The target is a dATP/dGTP diphosphohydrolase MazZ domain-containing protein from Alphaproteobacteria.

Target sequence: MDLKQHLLRQMAFSRATFGTGSRTNGVVDHIRKELEEVQESHGCPSEWVDVVILGLDGLTRSLSFVIEDQDEVADEACRMIVDKQSRNERRDWPDWRTADPDKAIEHDRSAE

Starting binder sequence: GEAERKAKIAELDRLIDEDEKAERVAFKALMEAYDWVENHGDEDPEKAKANLAKMKALQKLLKALYRRMREYERRVEALQQ

Computed backbone of the complex, before any changes:
């Protein structure tokens, strides 16, 4: 199953189970709790999967306020993820070996 | 040349950044209009109608921004080939 097909299934499930609103605050609250589980488990993959699923739920819910057709919502979500990754690959990042491993690494904005 | 290609990619990346900033503003306004209609729409029908029209305009704007950001990415990919 590809990501688009997964998103279509998830969107149907999430609307039926948790309602049709943006749920931004609720999803954020759940992500915060799940991040604690990630840290306590030392990065257990199953805990990371829960964060990913919650992030995808928030993304498609927000897009559903812009785009009415659910198939197009799933398409746009997939393209936004790929495009953001491509954009990050083009950014100017510091050498990770010189960064604090316990902190977020940020790209260089000085040329902007 | 290589310098010209890099400059074109940098300009496209700058244009994507500008559209992301516009997206953030437009999406916030969309949700504010939606929330007003949901919470107060029955109290002021004329303002509810105005907010619904605003929502439609913002949806069109956001779709246009998504299309334009996607086109900019396509152009970057072509320059990297």
């Amino acid at each position: 199953m590809d990501l688009k097909q997964h998103l279509l299934r998830q969107m149907a499930f999430s609307r039926a189970t948790f309602g049709t609103g943006s749920r931004t605050n609720g999803v954020v609250d759940h992500i915060r709790k799940e991040l604690e589980e990630v840290q306590e488990s030392h990065g257990c993959p199953s805990e990371w999967v829960d964060v990913v699923i919650l992030g995808l739920d928030g993304l498609t819910r927000s897009l559903s306020f812009v785009i009415e057709d659910q198939d197009e919502v799933a398409d746009e979500a997939c393209r936004m993820i790929v495009d953001k990754q491509s954009r990050n690959e083009r950014r100017d990042w510091p050498d990770w070996r010189t960064a604090d491993p316990d902190k977020a690494i940020e790209h260089d904005r000085s040329a902007e | 040349g290589e310098a010209e290609r890099k400059a074109k990619i940098a300009e496209l990346d700058r244009l994507i950044d500008e559209d992301e900033k516009a997206e953030r503003v437009a999406f916030k306004a969309l949700m504010e209009a939606y929330d007003w209609v949901e919470n107060h729409g029955d109290e002021d029908p004329e303002k509810a109608k105005a907010n619904l029209a605003k929502m439609k305009a913002l949806q069109k704007l956001l779709k246009a921004l998504y299309r334009r950001m996607r086109e900019y990415e396509r152009r970057v990919e072509a320059l990297q080939q």

All structures and outcomes here come from computational predictions of the binding interface, not from measurements.

## Variant 1: D13E, F27L, Q59E

Each variant is compared with the reference, the best design so far, beginning with the starting binder. In its first helix, D13 forms salt bridges with the target's R87 and R90, and F27 rests on the target's S62 and V66. In the second helix, Q59 hydrogen-bonds to the backbone of the target's F65.

The predicted consequence of D13E, F27L and Q59E is greatly weakened binding. The binder has no reliable placement on the target, so there are no new contacts to interpret.

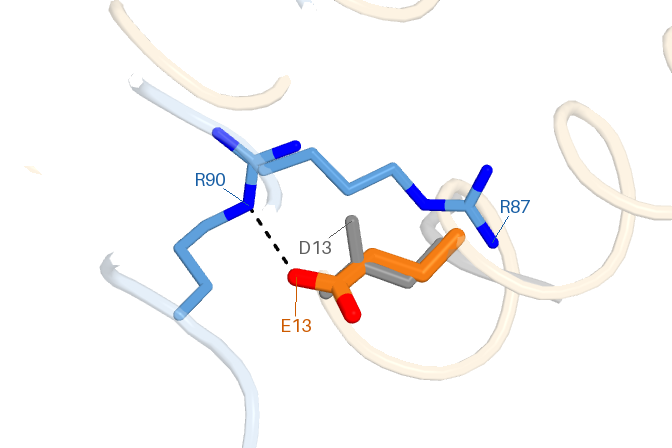
D13E beside the target's R87 and R90, with the old side chain in gray, the new one in orange and target residues in blue. In every panel, a dashed line is a polar contact in that particular model; the description keeps to bonds found in a majority of the models.

## Variant 2: D13E, L30T, M31W

Here D13, the partner of the target's arginines, changes along with L30 and M31, which both lie against the target's F65.

In the model, this trio appears highly detrimental to binding. Again, no trustworthy arrangement emerges. D13E is common to both variants, but a smaller, polar threonine and a bulky tryptophan could also spoil the fit around F65.

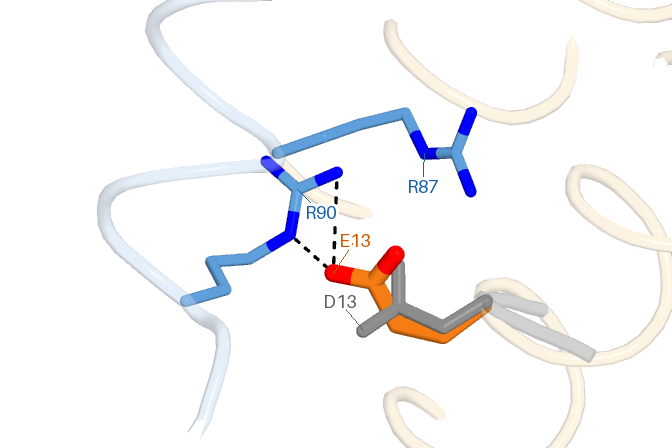
D13E with the target's R87 and R90.

## Variant 3: V76I

The binder's V76, late in the second helix, sits against the target's R90.

Introducing V76I is expected to leave binding intact. Isoleucine makes the same contact, and its extra carbon seems to add little. The reference keeps valine.

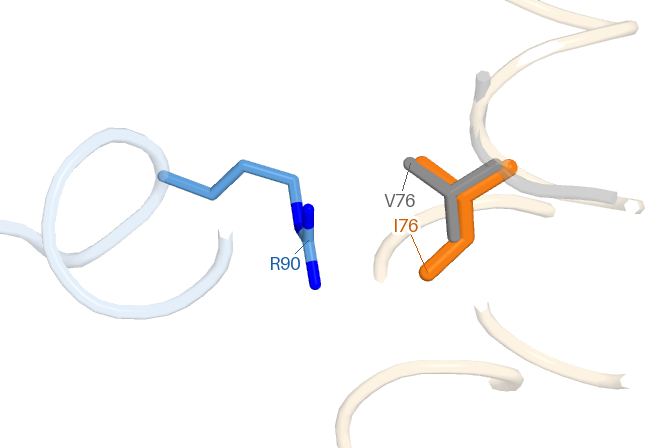
V76I next to the target's R90.

## Variant 4: Y34V, L62M, E77Q

The binder's Y34 leans on the target's F65, and L62 on the target's V66. E77 places a negative charge near the target's acidic D83.

The predicted consequence is strengthened binding, and this variant becomes the reference. V34 and M62 keep their predecessors' partners, while Q77 only grazes the target's S86. Relief of the repulsion with D83 is a plausible reason, though no replacement is tested alone. The gain comes despite the binder's D13 losing a backbone hydrogen bond to the target's R87.

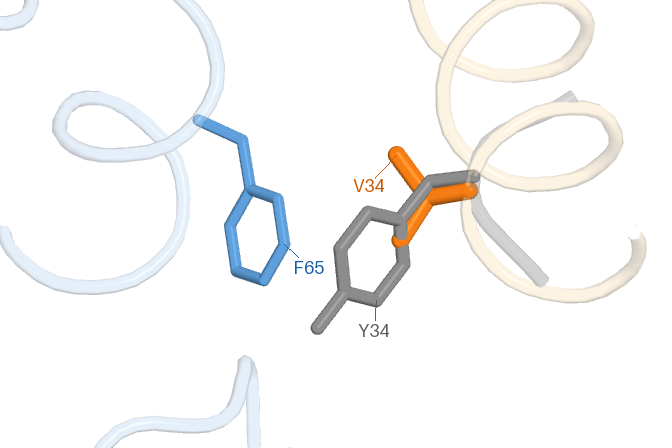
Y34V beside the target's F65.

## Variant 5: K63H, Y66F, E73D

All three positions are in the binder's second helix. K63 touches the target's V66 and I67, and Y66 covers the target's L63, V66, E76 and M80. E73 forms a salt bridge with the target's R90 while lying near its D83.

These replacements appear detrimental to predicted binding. H63 gains a hydrogen bond to the backbone of the target's V66 but stops packing against that residue, and F66 loses M80. D73 keeps the same partners. Slightly thinner packing may explain the decline.

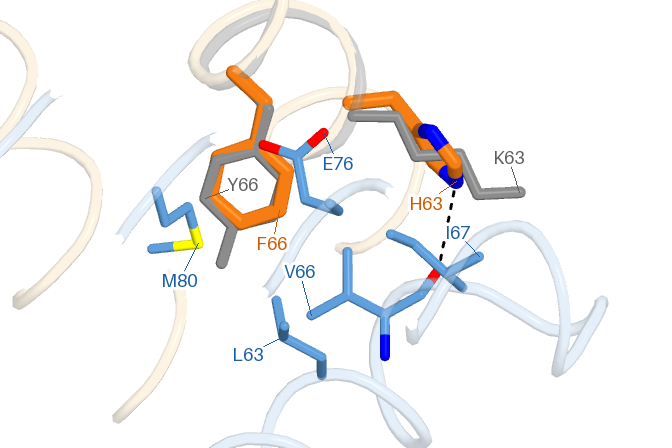
Y66F and K63H with the target's L63, V66, I67, E76 and M80.

## Variant 6: E20Q, M31Q, Q80R

The binder's E20 forms salt bridges with the target's K84 and R87. M31 rests on the target's F65, and Q80 brushes its R90.

Introducing these replacements is predicted to lower binding sharply. Q20 has no lasting contact, Q31 puts a polar group against F65, and R80 brings a positive charge near R90. The binder's Y66 also loses the target's M80. Trading attraction for repulsion along this basic surface probably contributes.

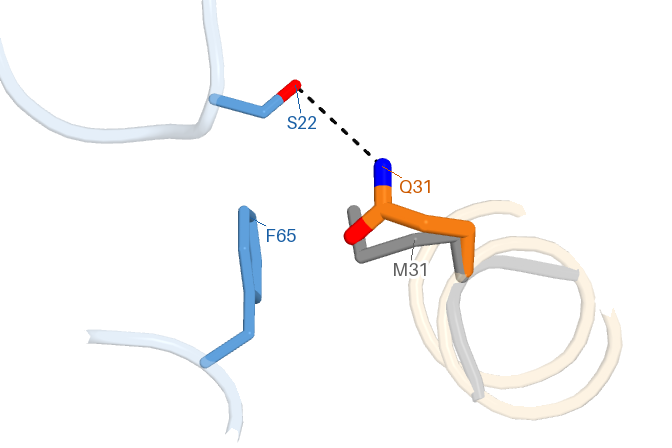
M31Q with the target's S22 and F65.

## Variant 7: D17Q, F27H, Y66R

The binder's D17 pairs with the target's R87 and R91, close to its acidic E112. F27 lies on the target's S62 and V66, and Y66 on its L63, V66, E76 and M80.

The computed consequence is weakened binding. Q17 hydrogen-bonds to the target's E112, H27 does so to its S62, and R66 forms a salt bridge with its E76. But D17's salt bridges vanish, as does much of the packing on the target's L63, V66 and I67. The new polar contacts apparently cannot repay those losses.

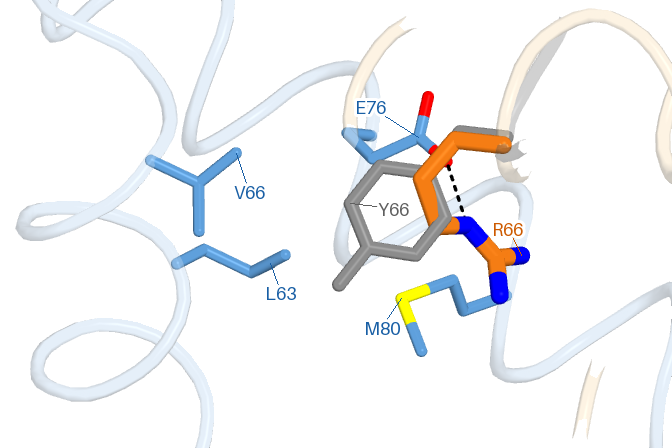
Y66R among the target's L63, V66, E76 and M80.

## Variant 8: K63T

The binder's K63 lies against the target's V66 and I67.

K63T appears inconsequential for predicted binding. The shorter threonine hardly reaches either residue, suggesting that lysine's packing here contributes little. The reference retains K63.

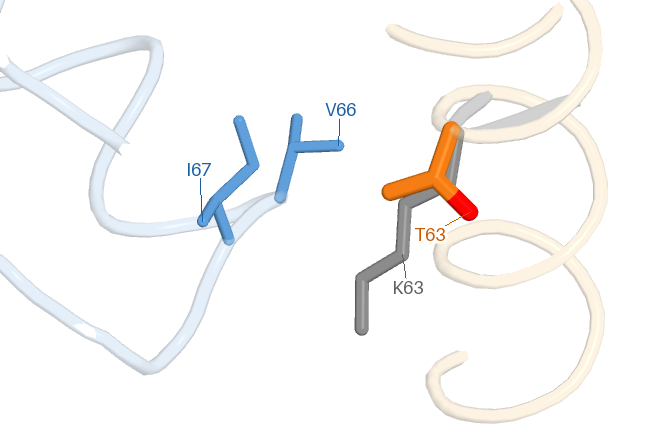
K63T beside the target's V66 and I67.

## Variant 9: R70G

The binder's R70, in the second helix, forms a salt bridge with the target's E76 but also presses against its positively charged R79.

Introducing R70G is predicted to raise binding, and it is carried forward. Glycine makes only glancing contact with the target's R79 and D83. This lone replacement suggests that crowding two arginines together costs more than the salt bridge provides, even though glycine is usually unfavorable in a helix.

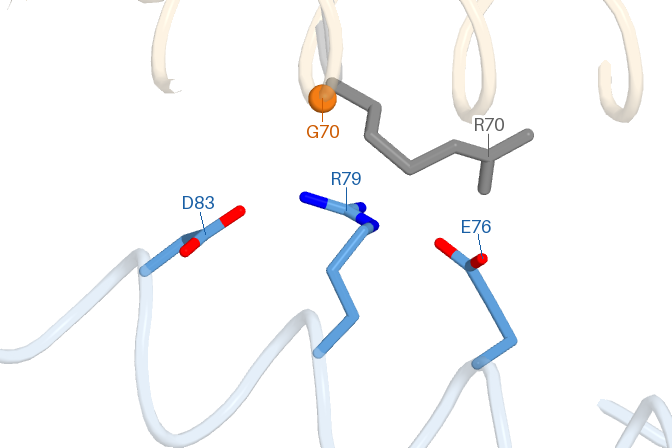
R70G with the target's E76, R79 and D83.

## Variant 10: E23D, V34Y, D42G

In the binder's first helix, E23 skims the target's M80, V34 touches its F65, and D42 has no persistent partner. V34Y restores the starting residue.

The modelled consequence is strengthened binding, making this the new reference. Y34 packs against F65, while D23 and G42 make no consistent contact. Tyrosine may cover the aromatic ring better than valine, but the contacts do not establish which replacement helps.

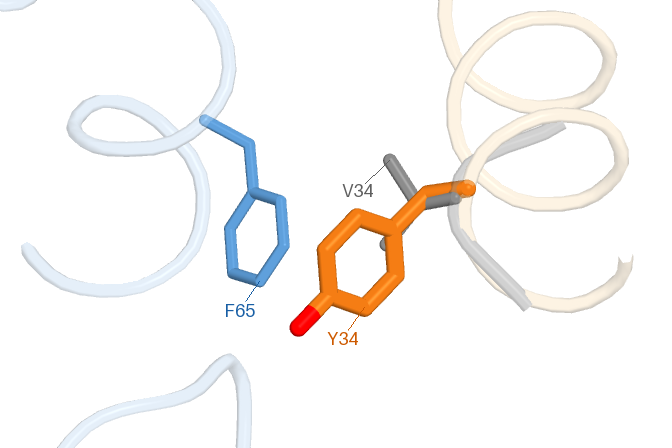
V34Y against the target's F65.

## Variant 11: H40R, N51L, K60P

The binder's H40 is in the first helix, and N51 and K60 are in the second. None regularly touches the target.

The trio appears inconsequential for predicted binding and is not kept. The new residues also stay clear of the target. Proline tends to disrupt helices, however, so this result is no assurance about folding.

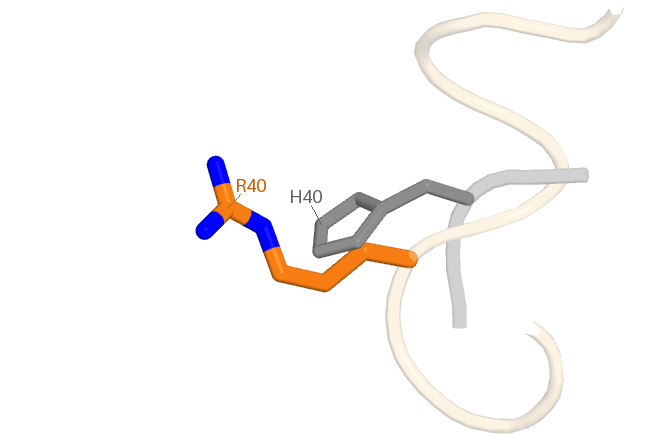
H40R, with no target residue near enough to show.

## Variant 12: D17Q, F27Q, Y66H

The binder's D17 bridges to the target's R87 and R91. F27 covers the target's S62 and V66, and Y66 spans its L63, V66, I67 and E76.

Introducing these replacements is expected to lower binding. Q17 and Q27 scarcely reach the target. H66 hydrogen-bonds to the target's E76 and touches its M80, but leaves L63, V66 and I67. The target's R87 loses the binder's D13 while gaining I16 and E20. As in variant 7, giving up an acid and the large hydrophobic rings is the likely cost.

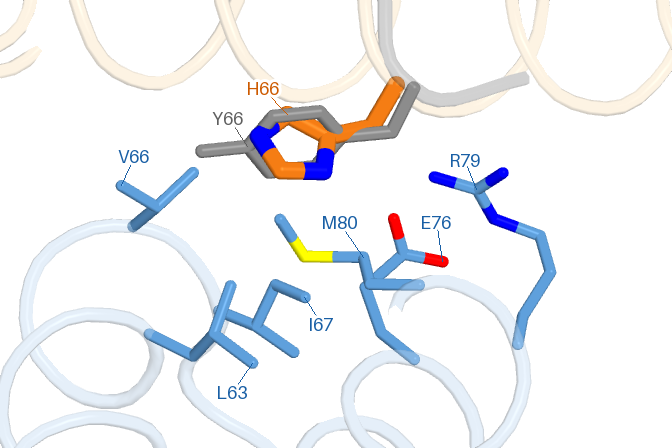
Y66H with the target's L63, V66, I67, E76, R79 and M80.

## Variant 13: R24K

The binder's R24, in the first helix, has no stable target contact.

The predicted consequence of R24K is preserved binding. Lysine keeps the charge and likewise finds no partner, so the reference stands.

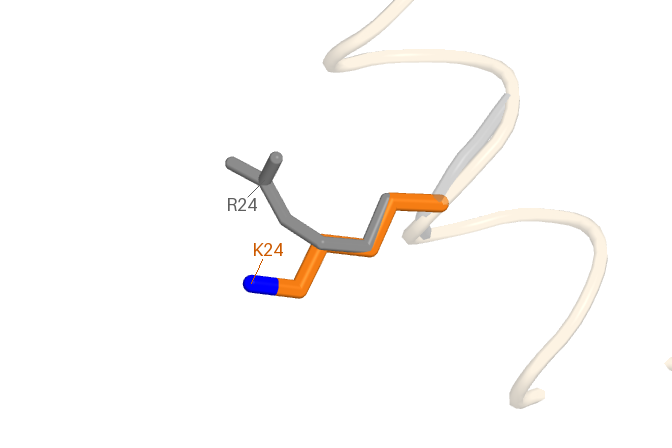
R24K, with no target residue close enough to draw.

## Variant 14: K21A

The binder's K21 follows the salt-bridging E20 but does not itself engage the target.

K21A appears inconsequential for binding in the model. Alanine makes no contact either, suggesting that the interface does not need this charge. The replacement is not adopted.

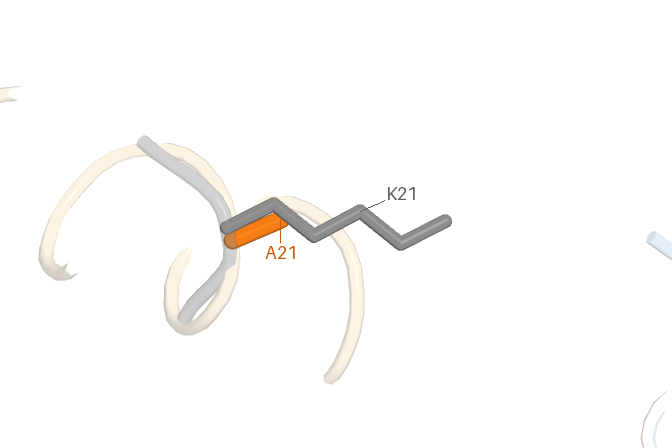
K21A, without any nearby target residue to show.

## Variant 15: A10K

The binder's A10 sits early in the first helix, without a regular target partner.

Introducing A10K is predicted to leave binding intact. Lysine just reaches the target's A111, probably too lightly to matter, and the reference keeps alanine.

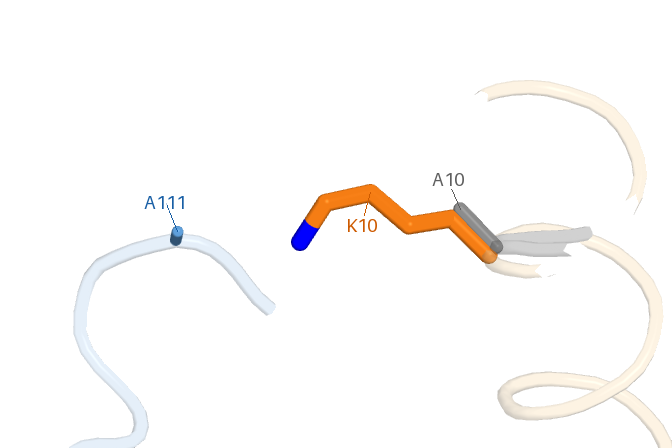
A10K near the target's A111.

## Variant 16: G70Y, E73Q, V76E

The binder's G70 grazes the target's R79 and D83. E73 touches that D83 and forms a salt bridge with the target's R90, against which V76 also rests.

The predicted consequence is greatly weakened binding. Y70 packs on R79, Q73 hydrogen-bonds to R90, and the binder's new E76 forms a salt bridge with R90. The binder's I16 and E20 gain contacts with the target's R87, though D13 stops packing on R90. The contacts alone do not explain so large a drop. Renewed bulk at position 70 or a disturbed fit around R90 may be responsible.

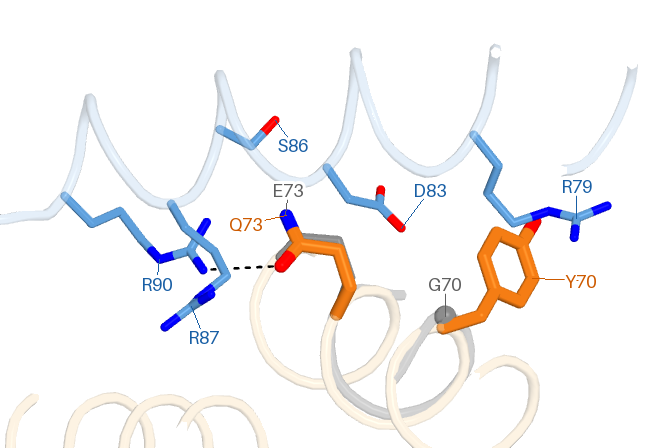
E73Q and G70Y with the target's R79, D83, S86, R87 and R90.

## Variant 17: E20Y, M69F, Q80M

The binder's E20 pairs with the target's K84, while M69 and Q80 lightly touch the target's R79 and R90, respectively.

This combination appears detrimental to predicted binding. Y20 rests on K84 without a salt bridge, and the other new side chains remain marginal. Among several shifts elsewhere, the binder's R74 loses a salt bridge with the target's D83. The missing charge pairs may outweigh the added packing.

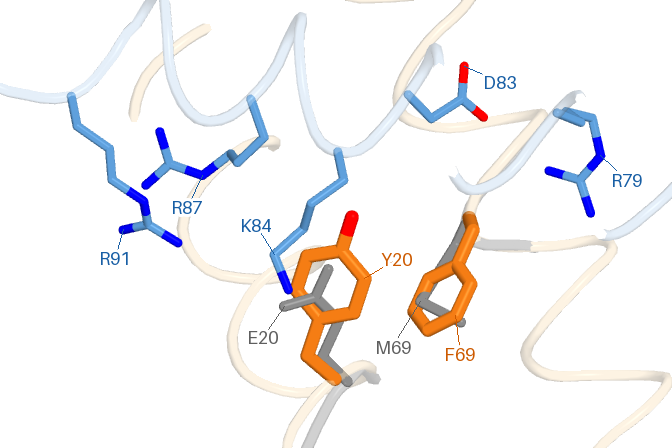
E20Y and M69F with the target's R79, D83, K84, R87 and R91.

## Variant 18: I9L, D13E, K63E

The binder's I9 brushes the target's R90. D13 both packs against and forms salt bridges with the target's R87 and R90, and K63 touches its I67.

Introducing these replacements is expected to lower binding substantially. L9 loses contact, while E63 still touches I67. E13 keeps the salt bridges but not the packing, and the binder's D17 loses the target's R91. Glutamate's extra length may upset the fit among these arginines, although the other replacements could contribute.

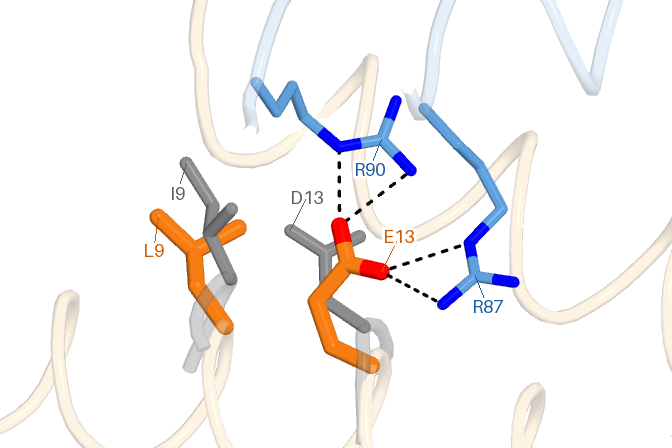
D13E and I9L beside the target's R87 and R90.

## Variant 19: I9V, D13Y, E73A

The binder's I9 skims the target's R90, which forms salt bridges with both D13 and E73. D13 also pairs with the target's R87.

The computed consequence is greatly weakened binding. V9 remains peripheral, Y13 lies against both arginines and hydrogen-bonds to R90, and A73 retains only packing on the target's D83. The binder's D17 and R74 also lose their salt bridges to the target's R91 and D83, respectively. Neutral contacts seem a poor substitute for this charged network.

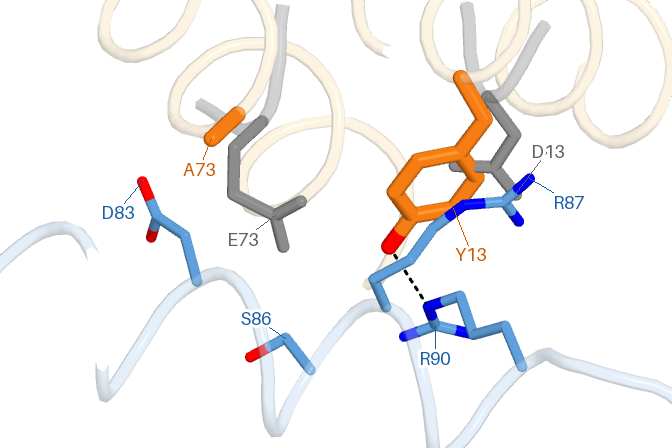
D13Y and E73A with the target's D83, S86, R87 and R90.

## The final design

The best design is variant 10, with a confidently modelled interface and far better predicted binding than the starting binder. Its net replacements are E23D, D42G, L62M, R70G and E77Q, with position 34 back to tyrosine.

Final binder sequence: GEAERKAKIAELDRLIDEDEKADRVAFKALMEAYDWVENHGGEDPEKAKANLAKMKALQKLMKALYRRMGEYERRVQALQQ

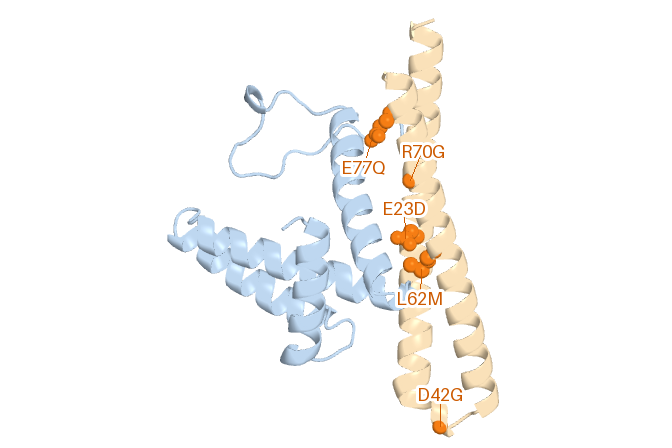
The final complex, with the target in pale blue, the binder in pale orange and side chains that differ from the start as orange spheres.

## What this target wants

The predictions favor acidic side chains facing the target's basic patch: binder D13 with R87 and R90, D17 with R87 and R91, E20 with K84, and E73 with R90. Every variant that replaces D13 fares far worse, even with glutamate, although none changes it alone. The binder's R74 supplies the opposite charge for the target's D83, and valine or isoleucine at binder position 76 suits the packing on R90.

They also favor hydrophobic cover over the target's L63, F65, V66 and I67. The binder's L30, M31 and Y34 meet F65, while F27, M62 and Y66 meet V66, and Q59 adds a hydrogen bond to the target's backbone. Variants that make positions 27 and 66 more polar lose ground despite new hydrogen bonds.

The models argue against stripping away the paired acids or adding like charges beside the target's R79, R90 or D83. The clearest evidence is at binder position 70, where glycine outperforms arginine. A neutral residue at 77 fits the same idea, though it is never tested alone. Binder positions 10, 21, 24 and 63 tolerate the single replacements tried, with no predicted gain.